# Substitutions in a nanobody against an EVE domain

The target is a bacterial EVE domain-containing protein.

Target sequence: MTTWLLKSEPDVYSYDDLVRDQRTHWDGVTSAPAQKHMRAIEEGDEAFIYHSGDEKRIVGLAKVVRGAYEDPDHAGETIASTGEPKFVLFDLAPKKAAKEPVPLSKIKGDKRFAEFTLVKQSRLSVMPVPPALDKVLREWAGL

Starting nanobody, numbered sequentially along the chain: DVQLVESGGGLVQPGGSLRLSCAASESISSNAPAAWYRQGPGEQRELVAVIKLGGTIRYADSVKGRFTISRDNAKNMVYLLMSNLRPEDTAVYYCNRGIDVPWGQGTQVTVSS

Structure prediction before any mutation:
Amino acid sequence: MTTWLLKSEPDVYSYDDLVRDQRTHWDGVTSAPAQKHMRAIEEGDEAFIYHSGDEKRIVGLAKVVRGAYEDPDHAGETIASTGEPKFVLFDLAPKKAAKEPVPLSKIKGDKRFAEFTLVKQSRLSVMPVPPALDKVLREWAGL
Amino acid sequence: DVQLVESGGGLVQPGGSLRLSCAASESISSNAPAAWYRQGPGEQRELVAVIKLGGTIRYADSVKGRFTISRDNAKNMVYLLMSNLRPEDTAVYYCNRGIDVPWGQGTQVTVSS
Repeated sequence: MTTWLLKSEPDVYSYDDLVRDQRTHWDGVTSAPAQKHMRAIEEGDEAFIYHSGDEKRIVGLAKVVRGAYEDPDHAGETIASTGEPKFVLFDLAPKKAAKEPVPLSKIKGDKRFAEFTLVKQSRLSVMPVPPALDKVLREWAGL
Repeated sequence: DVQLVESGGGLVQPGGSLRLSCAASESISSNAPAAWYRQGPGEQRELVAVIKLGGTIRYADSVKGRFTISRDNAKNMVYLLMSNLRPEDTAVYYCNRGIDVPWGQGTQVTVSS
């Protein structure tokens, strides 16, 4: 089981929207580095939902209910060097809202996170969370 | 890297109309977010219009009834039709196609008599 961090603009799709929907496919991710991470996502994995924009905080936890599969709207679009699907989706369901949202400023202020992808790559919207950091984030968020 | 190019801005008199376009340099998911933001002189970038996941459209109160966001997924295009323009609409307009996609240069809209 791997824990991921997924960024979403709350104006586009918030954690409350996920709770309302109970299940969504995670789409709209266009960058090659993010798509590479998505191809490694498996059913049973968990994901922190991070609200970007003005909020800049972890707001809840979701579970992966369907691992990576080819996006049917882009069937046949492949990465020339590997033959892998250029675009994949995976499906999420809400698990638990954070009791205490975790702001980016708190993460940046803790040395344990100095090399964490969220701190280092501001435009990357899909990333794995190292197990040691996963534990810290869950403790902070009351998850 | 996907690159965004906004166009269609210009100088227009109050009450006038403009249609802004946003082109993406390569294929984008058909469900990618689509939004327009604007930034006036000395101001923060603010949301103007968004097509939310699932297709619901939301507008800032200041532009409701005057602006219409739309998209053409086959062409990887997003549009903002602006009508009844006011001096306070003067700003650089930026489109947004998701967190992973860098902002473009924007397109200047100037509304003055």

Every structure and outcome here comes from computer prediction, and no binding has been measured.

## 1. A32F

Does A32F, in the binder's CDR1, weaken the predicted interaction? Yes, it does. A32 only grazes target G28, and with phenylalanine there the binder can no longer be placed reliably. The ring may be too large for a spot so near the target's backbone. The starting design remains the incumbent, the best so far.

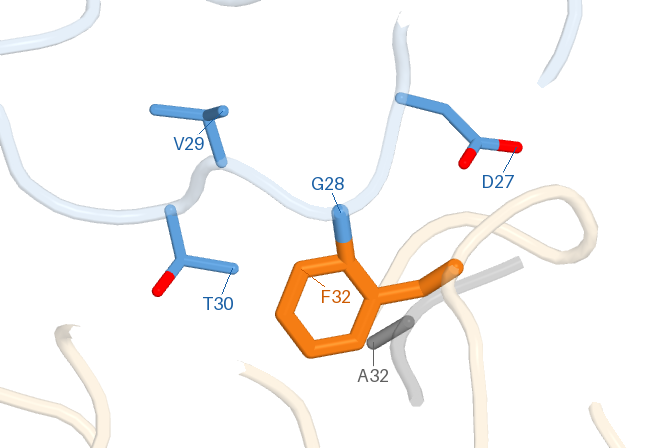
A32F beside target D27, G28, V29 and T30, with the old side chain gray, the new one orange and the target's residues blue. Here and below, any dashes link polar atoms that lie close in one sampled model; the text goes by what most predictions agree on, which may be fewer bonds.

## 2. K52A

Which word fits the predicted binding of K52A, in CDR2: stronger or weaker? Stronger. The lysine rests against target V12 and forms a salt bridge with D17. Alanine gives up the bridge but keeps the V12 contact, while binder R58 gains a hydrogen bond to the backbone of target D11. Perhaps the smaller side chain lets CDR2 settle more comfortably. This variant becomes the incumbent.

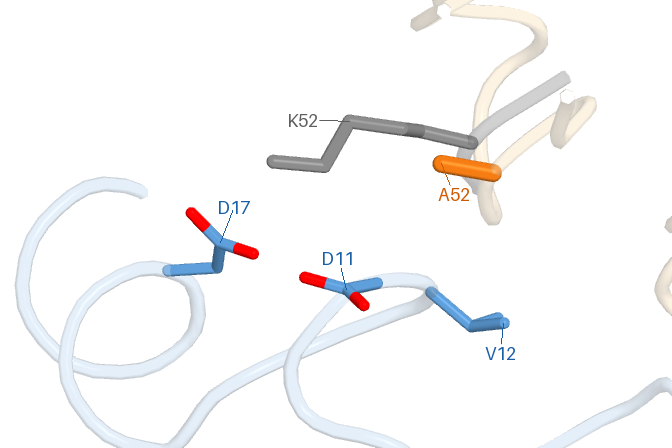
K52A with target D11, V12 and D17.

## 3. V101T

Is V101T, in CDR3, bad news for binding? Yes, predicted binding suffers. Valine lies against target T30, whereas the threonine variant yields no dependable complex. The two side chains are similar in shape, so trading a methyl for a hydroxyl may spoil a nonpolar contact. V101 stays.

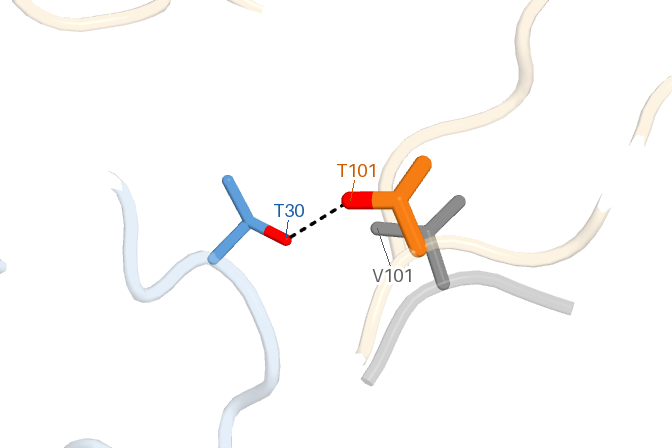
V101T next to target T30.

## 4. A32G

Is the computed effect of A32G on affinity enhancing, neutral or detrimental? Neutral. Alanine brushes target G28 and T30, while glycine hydrogen-bonds through its backbone to target D27. Elsewhere in CDR1, I28 and N31 gain bonds to target H74 and D73, respectively. However, binder A52 loses its contact with target V12, L53 its backbone bond to V12, and I99 its contact with E9. Gains and losses seem to cancel, and the incumbent stands.

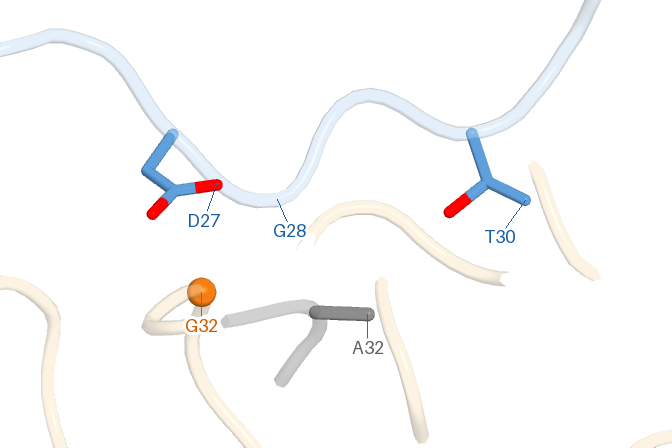
A32G with target D27, G28 and T30.

## 5. S29N and R58K

Would the binder be expected to bind better or worse after S29N in CDR1 and R58K in CDR2? Much better. Binder S29 touches target G28 and F87 and bonds through its backbone to T30. Asparagine keeps all this, packs against V29 and T30 as well, and hydrogen-bonds to the V29 backbone. K58 preserves arginine's bond to the backbone of target D11.

Nearby, binder S30 switches a hydrogen bond from target D73 to H74, and N31 takes up D73. The longer reach of the amide at 29 is a plausible cause of the gain, but neither substitution is tested alone. Both are carried forward.

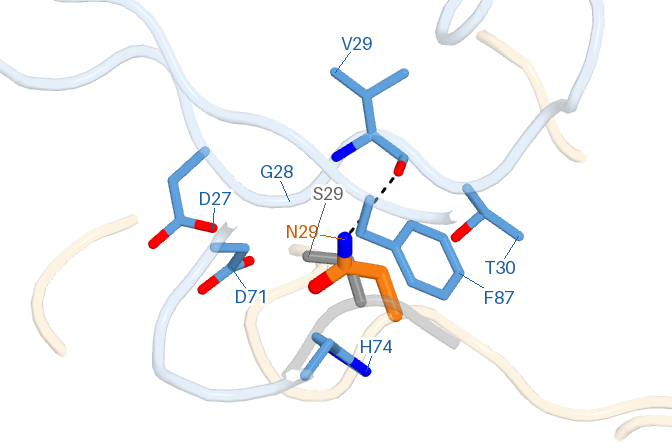
S29N with target D27, G28, V29, T30, D71, H74 and F87.

## 6. L53T and I99T

Do L53T in CDR2 and I99T in CDR3 weaken the modelled interaction? Yes, greatly. Leucine sits against target V12 and Y13, but threonine only skims V12 and D27. At binder position 99, threonine holds target K7 and S125 but loses S8. Binder N31 also loses its hydrogen bond to target D27. Both replacements are smaller and more polar, so poorer packing is a likely cause, though the blame cannot be divided. Neither is kept.

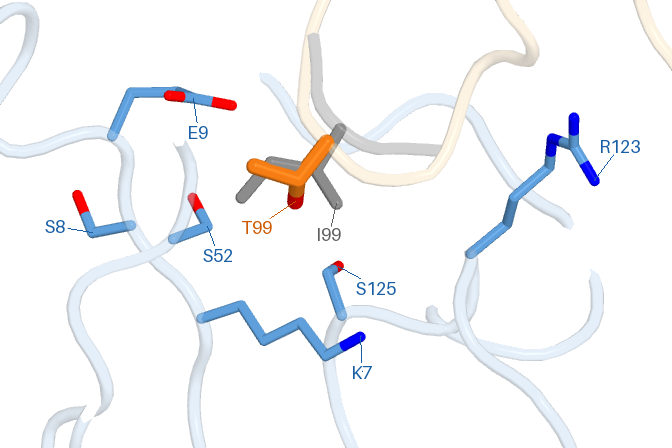
I99T among target K7, S8, E9, S52, R123 and S125.

## 7. P102L

Is predicted binding stronger or weaker with P102L, at the end of CDR3? Far weaker. Proline leans on target R123, and with leucine no trustworthy arrangement of the two proteins emerges. Proline's ring restricts the backbone, so it may be holding CDR3 in shape as well as touching the target. P102 stays.

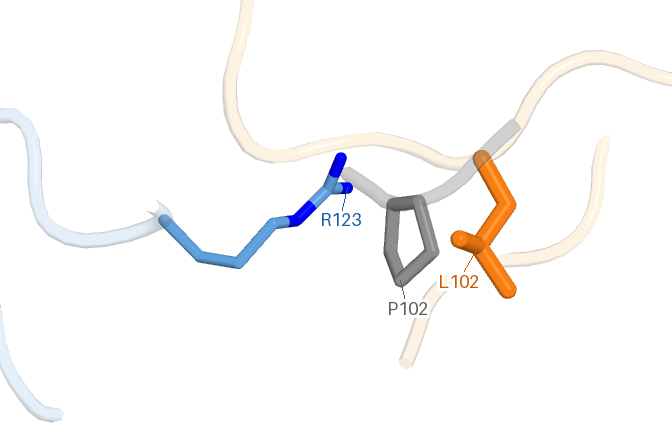
P102L beside target R123.

## 8. L53F

Does L53F spell trouble for binding? No, the news is good: predicted binding rises. Phenylalanine keeps leucine's contacts with target V12 and Y13, extends to H25 and D27, and adds a backbone-to-backbone hydrogen bond with V12. Binder V101 also comes to rest on target T30. The broad ring appears to cover surface that leucine leaves bare. This is the new incumbent.

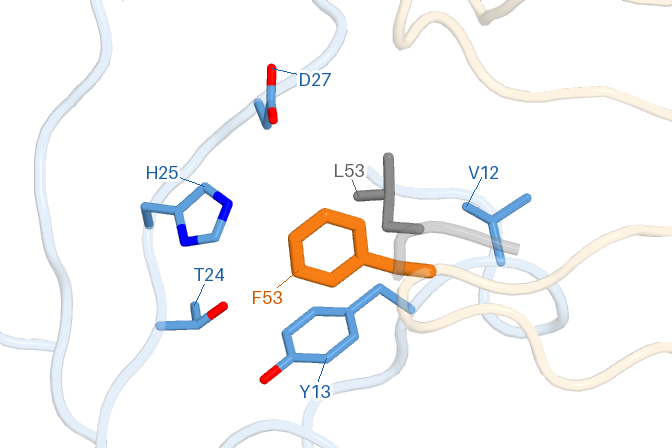
L53F with target V12, Y13, T24, H25 and D27.

## 9. S30P and A32S

How should we classify S30P with A32S, both in CDR1: enhancing, neutral or detrimental? Strongly detrimental to predicted affinity. Binder S30 bonds to target H74 through both backbone and side chain, and A32 lightly touches target G28 and T30. The variant has no reliable binding geometry. Proline lacks serine's hydroxyl and backbone NH and could distort the loop, but A32S may contribute too. Both are dropped.

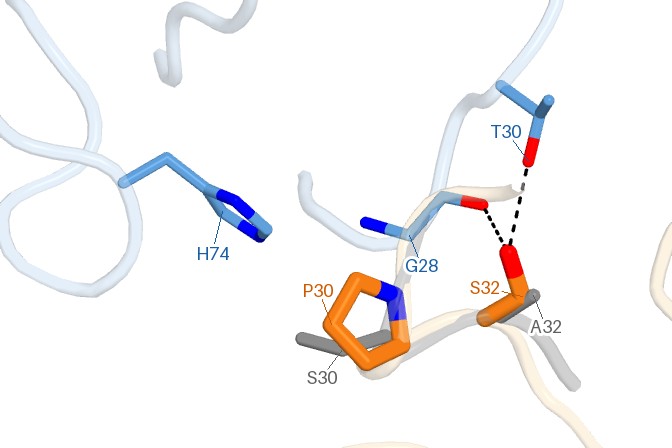
S30P and A32S near target G28, T30 and H74.

## 10. S27G

Should we expect better or worse binding after S27G, in CDR1? Much worse. Serine makes only a glancing contact with target T30, and glycine makes equally faint ones with T30, K86 and F87. Over in CDR2, F53 loses its packing against target V12. These small changes do not readily explain so large a fall. The incumbent holds.

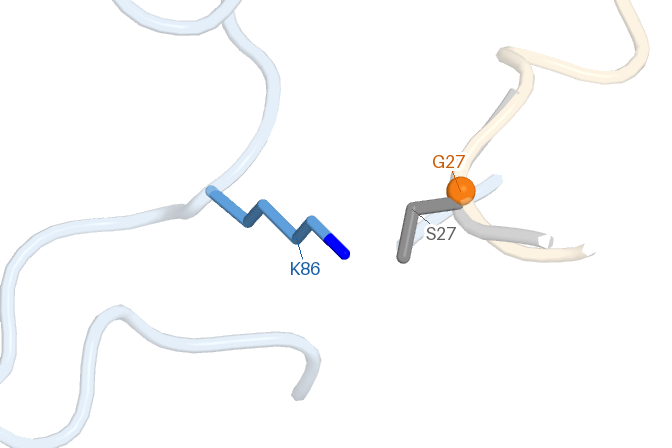
S27G near target K86.

## 11. S27G, S30K and F53R

Do S27G, S30K and F53R together weaken the predicted interaction? No, it tightens. Binder G27 remains marginal, skimming target T30 and F87. K30 keeps the backbone bond to target H74, replaces serine's side-chain bond with packing against that histidine, and hydrogen-bonds to the D73 backbone.

R53 retains the backbone bond with target V12 and the contact with Y13. Where phenylalanine simply rested on target H25 and D27, arginine forms a salt bridge with D27 and hydrogen bonds with T24 and H25, including the H25 backbone. A long, positive side chain plausibly suits this polar, acidic patch.

Binder V2 also gains contact with target T30, while N29 loses a bond to H74. Since S27G fares badly alone, its partners probably offset it or change its effect, but neither can be singled out. All three enter the incumbent.

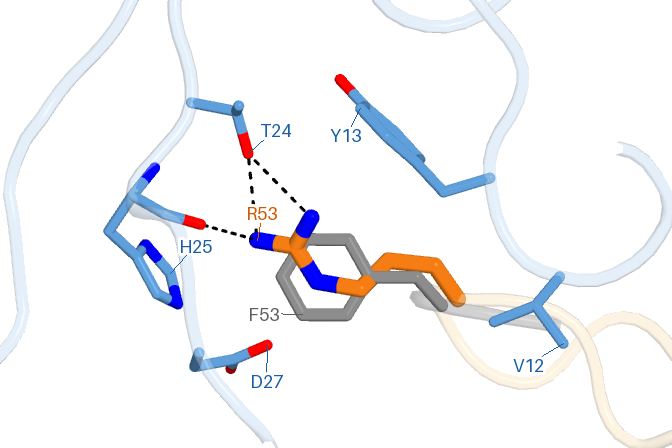
F53R with target V12, Y13, T24, H25 and D27.

## 12. R53L and D100I

Stronger or weaker: what is predicted for R53L with D100I in CDR3? Far weaker. Leucine cannot make arginine's salt bridge to target D27 or its side-chain bonds to T24 and H25. Isoleucine likewise cannot reproduce the hydrogen bond from binder D100 to target S31. No convincing complex is found, and either loss of polar chemistry could be responsible. The incumbent is unchanged.

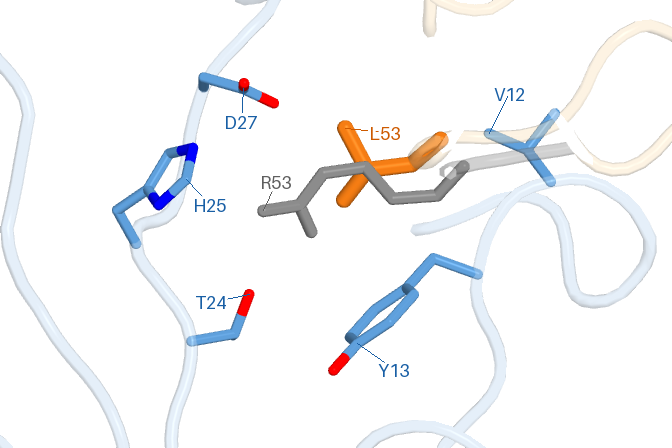
R53L, laid onto the earlier design's pose, with target V12, Y13, T24, H25 and D27.

## 13. N31M and R53L

Is N31M in CDR1, paired with R53L, bad news? Yes, predicted binding suffers badly, and the binder's placement is again uncertain. Binder N31 lies against target D27 and hydrogen-bonds to D73, and methionine is a poor partner for either carboxylate. With R53 replaced too, target D27 would lose polar neighbours in both CDR1 and CDR2. R53L is common to this variant and the previous one, which makes it a suspect without isolating it. Neither substitution is kept.

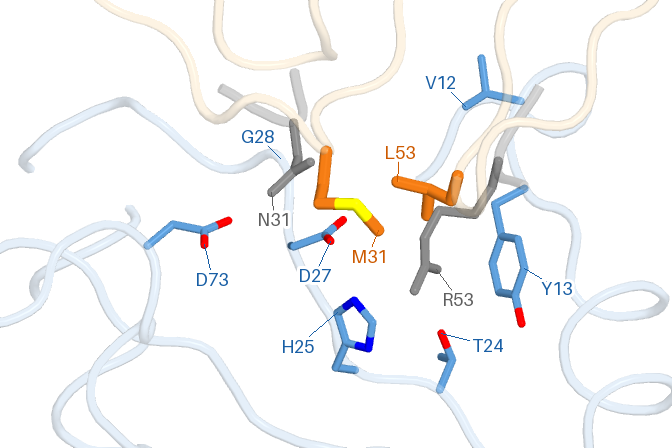
R53L and N31M with target V12, Y13, T24, H25, D27, G28 and D73.

## 14. V101W

Does V101W count as enhancing, neutral or detrimental for computed affinity? Detrimental, by a wide margin. Tryptophan still touches target T30, and both it and binder I99 gain backbone hydrogen bonds to target R123. Yet binder V2 leaves T30, P102 leaves R123, and R53 loses a bond to H25. The bulky ring seems to displace its neighbours. Recalling the threonine variant, we can infer that this position prefers something both compact and nonpolar. Valine remains.

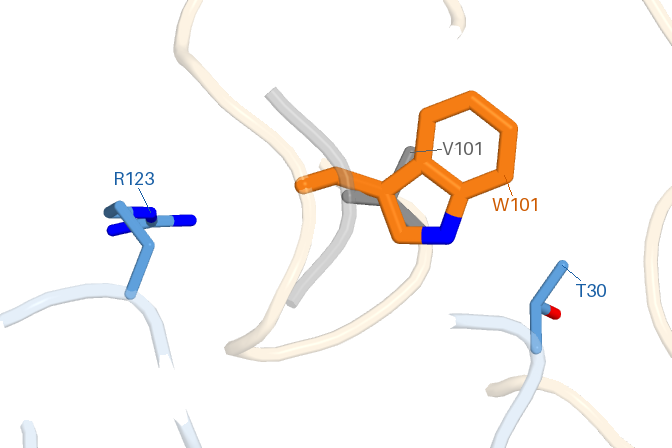
V101W with target T30 and R123.

## 15. I99M

Would the binder do better or worse with I99M? Neither; predicted binding is similar. Methionine meets the same target residues as isoleucine, K7, S8, S52 and S125, and binder D100 picks up a contact with target T30. A nonpolar side chain of about this size seems sufficient, branched or not. The incumbent keeps I99.

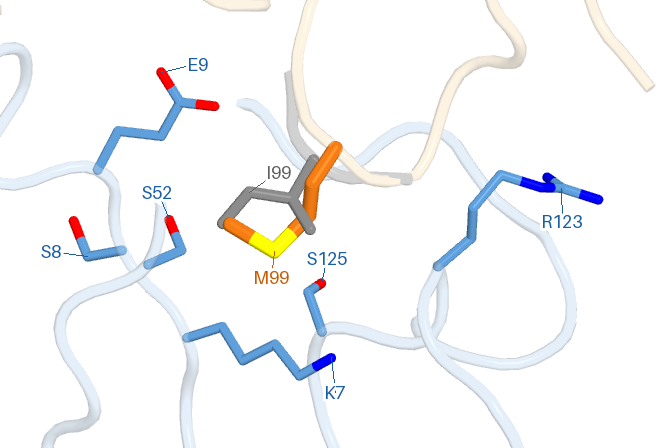
I99M among target K7, S8, E9, S52, R123 and S125.

## 16. R53K and P102I

Do R53K and P102I weaken the modelled interaction? Yes, severely. Lysine keeps the salt bridge with target D27 and the bonds to the V12 and H25 backbones, though it loses those to the T24 and H25 side chains. Isoleucine abandons proline's contact with target R123 and only brushes T30.

The whole binder shifts: I99 gains contacts with target W26 and G28, while N29 loses its hold on G28 and V29. The earlier P102L result casts suspicion on the loss of proline, but this pair cannot settle the matter. The incumbent stays.

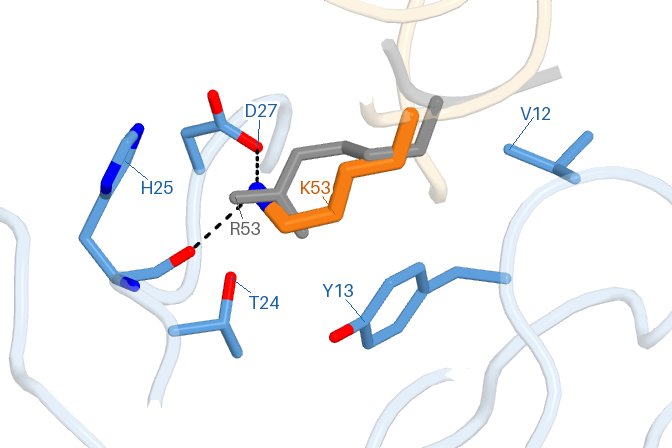
R53K with target V12, Y13, T24, H25 and D27.

## 17. R53K

With R53K alone, is predicted binding stronger or weaker? Neither; it is about equal. Lysine preserves the salt bridge with target D27, the contact with Y13 and the bonds to the V12 and H25 backbones. Arginine's bonds to the T24 and H25 side chains therefore look dispensable, and P102I is the likely cause of the previous variant's fall. The incumbent retains R53.

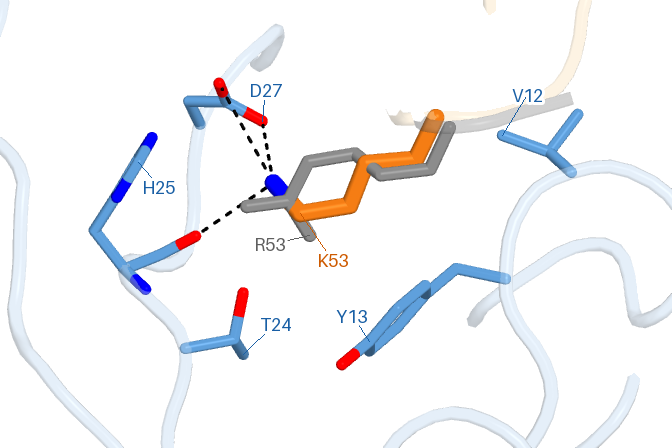
R53K beside target V12, Y13, T24, H25 and D27.

## What the target wants from a binder

The best design is variant 11, carrying S27G, S29N, S30K, K52A, L53R and R58K. It is predicted to bind far better than the starting nanobody, with a confidently modelled interface.

Final sequence: DVQLVESGGGLVQPGGSLRLSCAASEGINKNAPAAWYRQGPGEQRELVAVIARGGTIKYADSVKGRFTISRDNAKNMVYLLMSNLRPEDTAVYYCNRGIDVPWGQGTQVTVSS

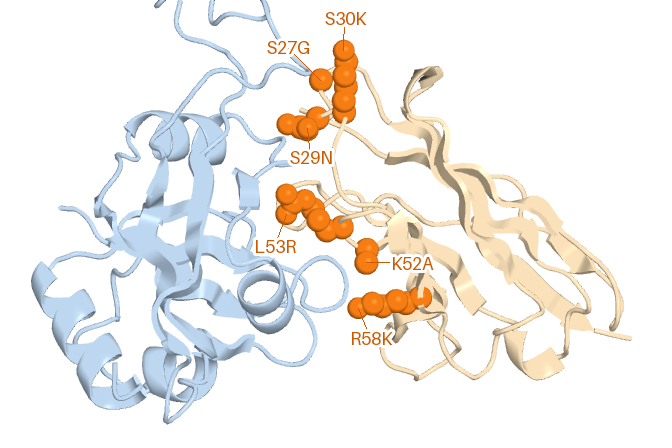
The final complex, with the target pale blue, the binder pale orange and the side chains that differ from the start as orange spheres.

In CDR1, the predictions favor polar side chains that reach the target's loops: N29 along target G28 to T30 and F87, K30 at D73 and H74, and N31 at D27 and D73. Their individual contributions remain unseparated. Binder position 32 accepts alanine or glycine, which suggests keeping it small.

In CDR2, they favor alanine over lysine at 52, against target V12, even at the cost of a salt bridge. Position 53 does best with a long reach toward target H25 and D27. Phenylalanine improves on leucine, and arginine and lysine, both pairing with D27, perform alike in the best design. Binder K58 and framework L47 meet target D11.

In CDR3, they favor isoleucine or methionine at 99, against target K7, S8, S52 and S125, valine at 101, against T30, and proline at 102, against R123. Binder D100 supplies a hydrogen bond to target S31.

The predictions argue against a large ring at binder position 32, a polar or bulky replacement at 101, loss of P102, and S27G on its own. Proline at 30, threonine at 53 or 99, and nonpolar replacements for N31, R53 or D100 also warrant caution, though each fares badly here only in combination with another substitution.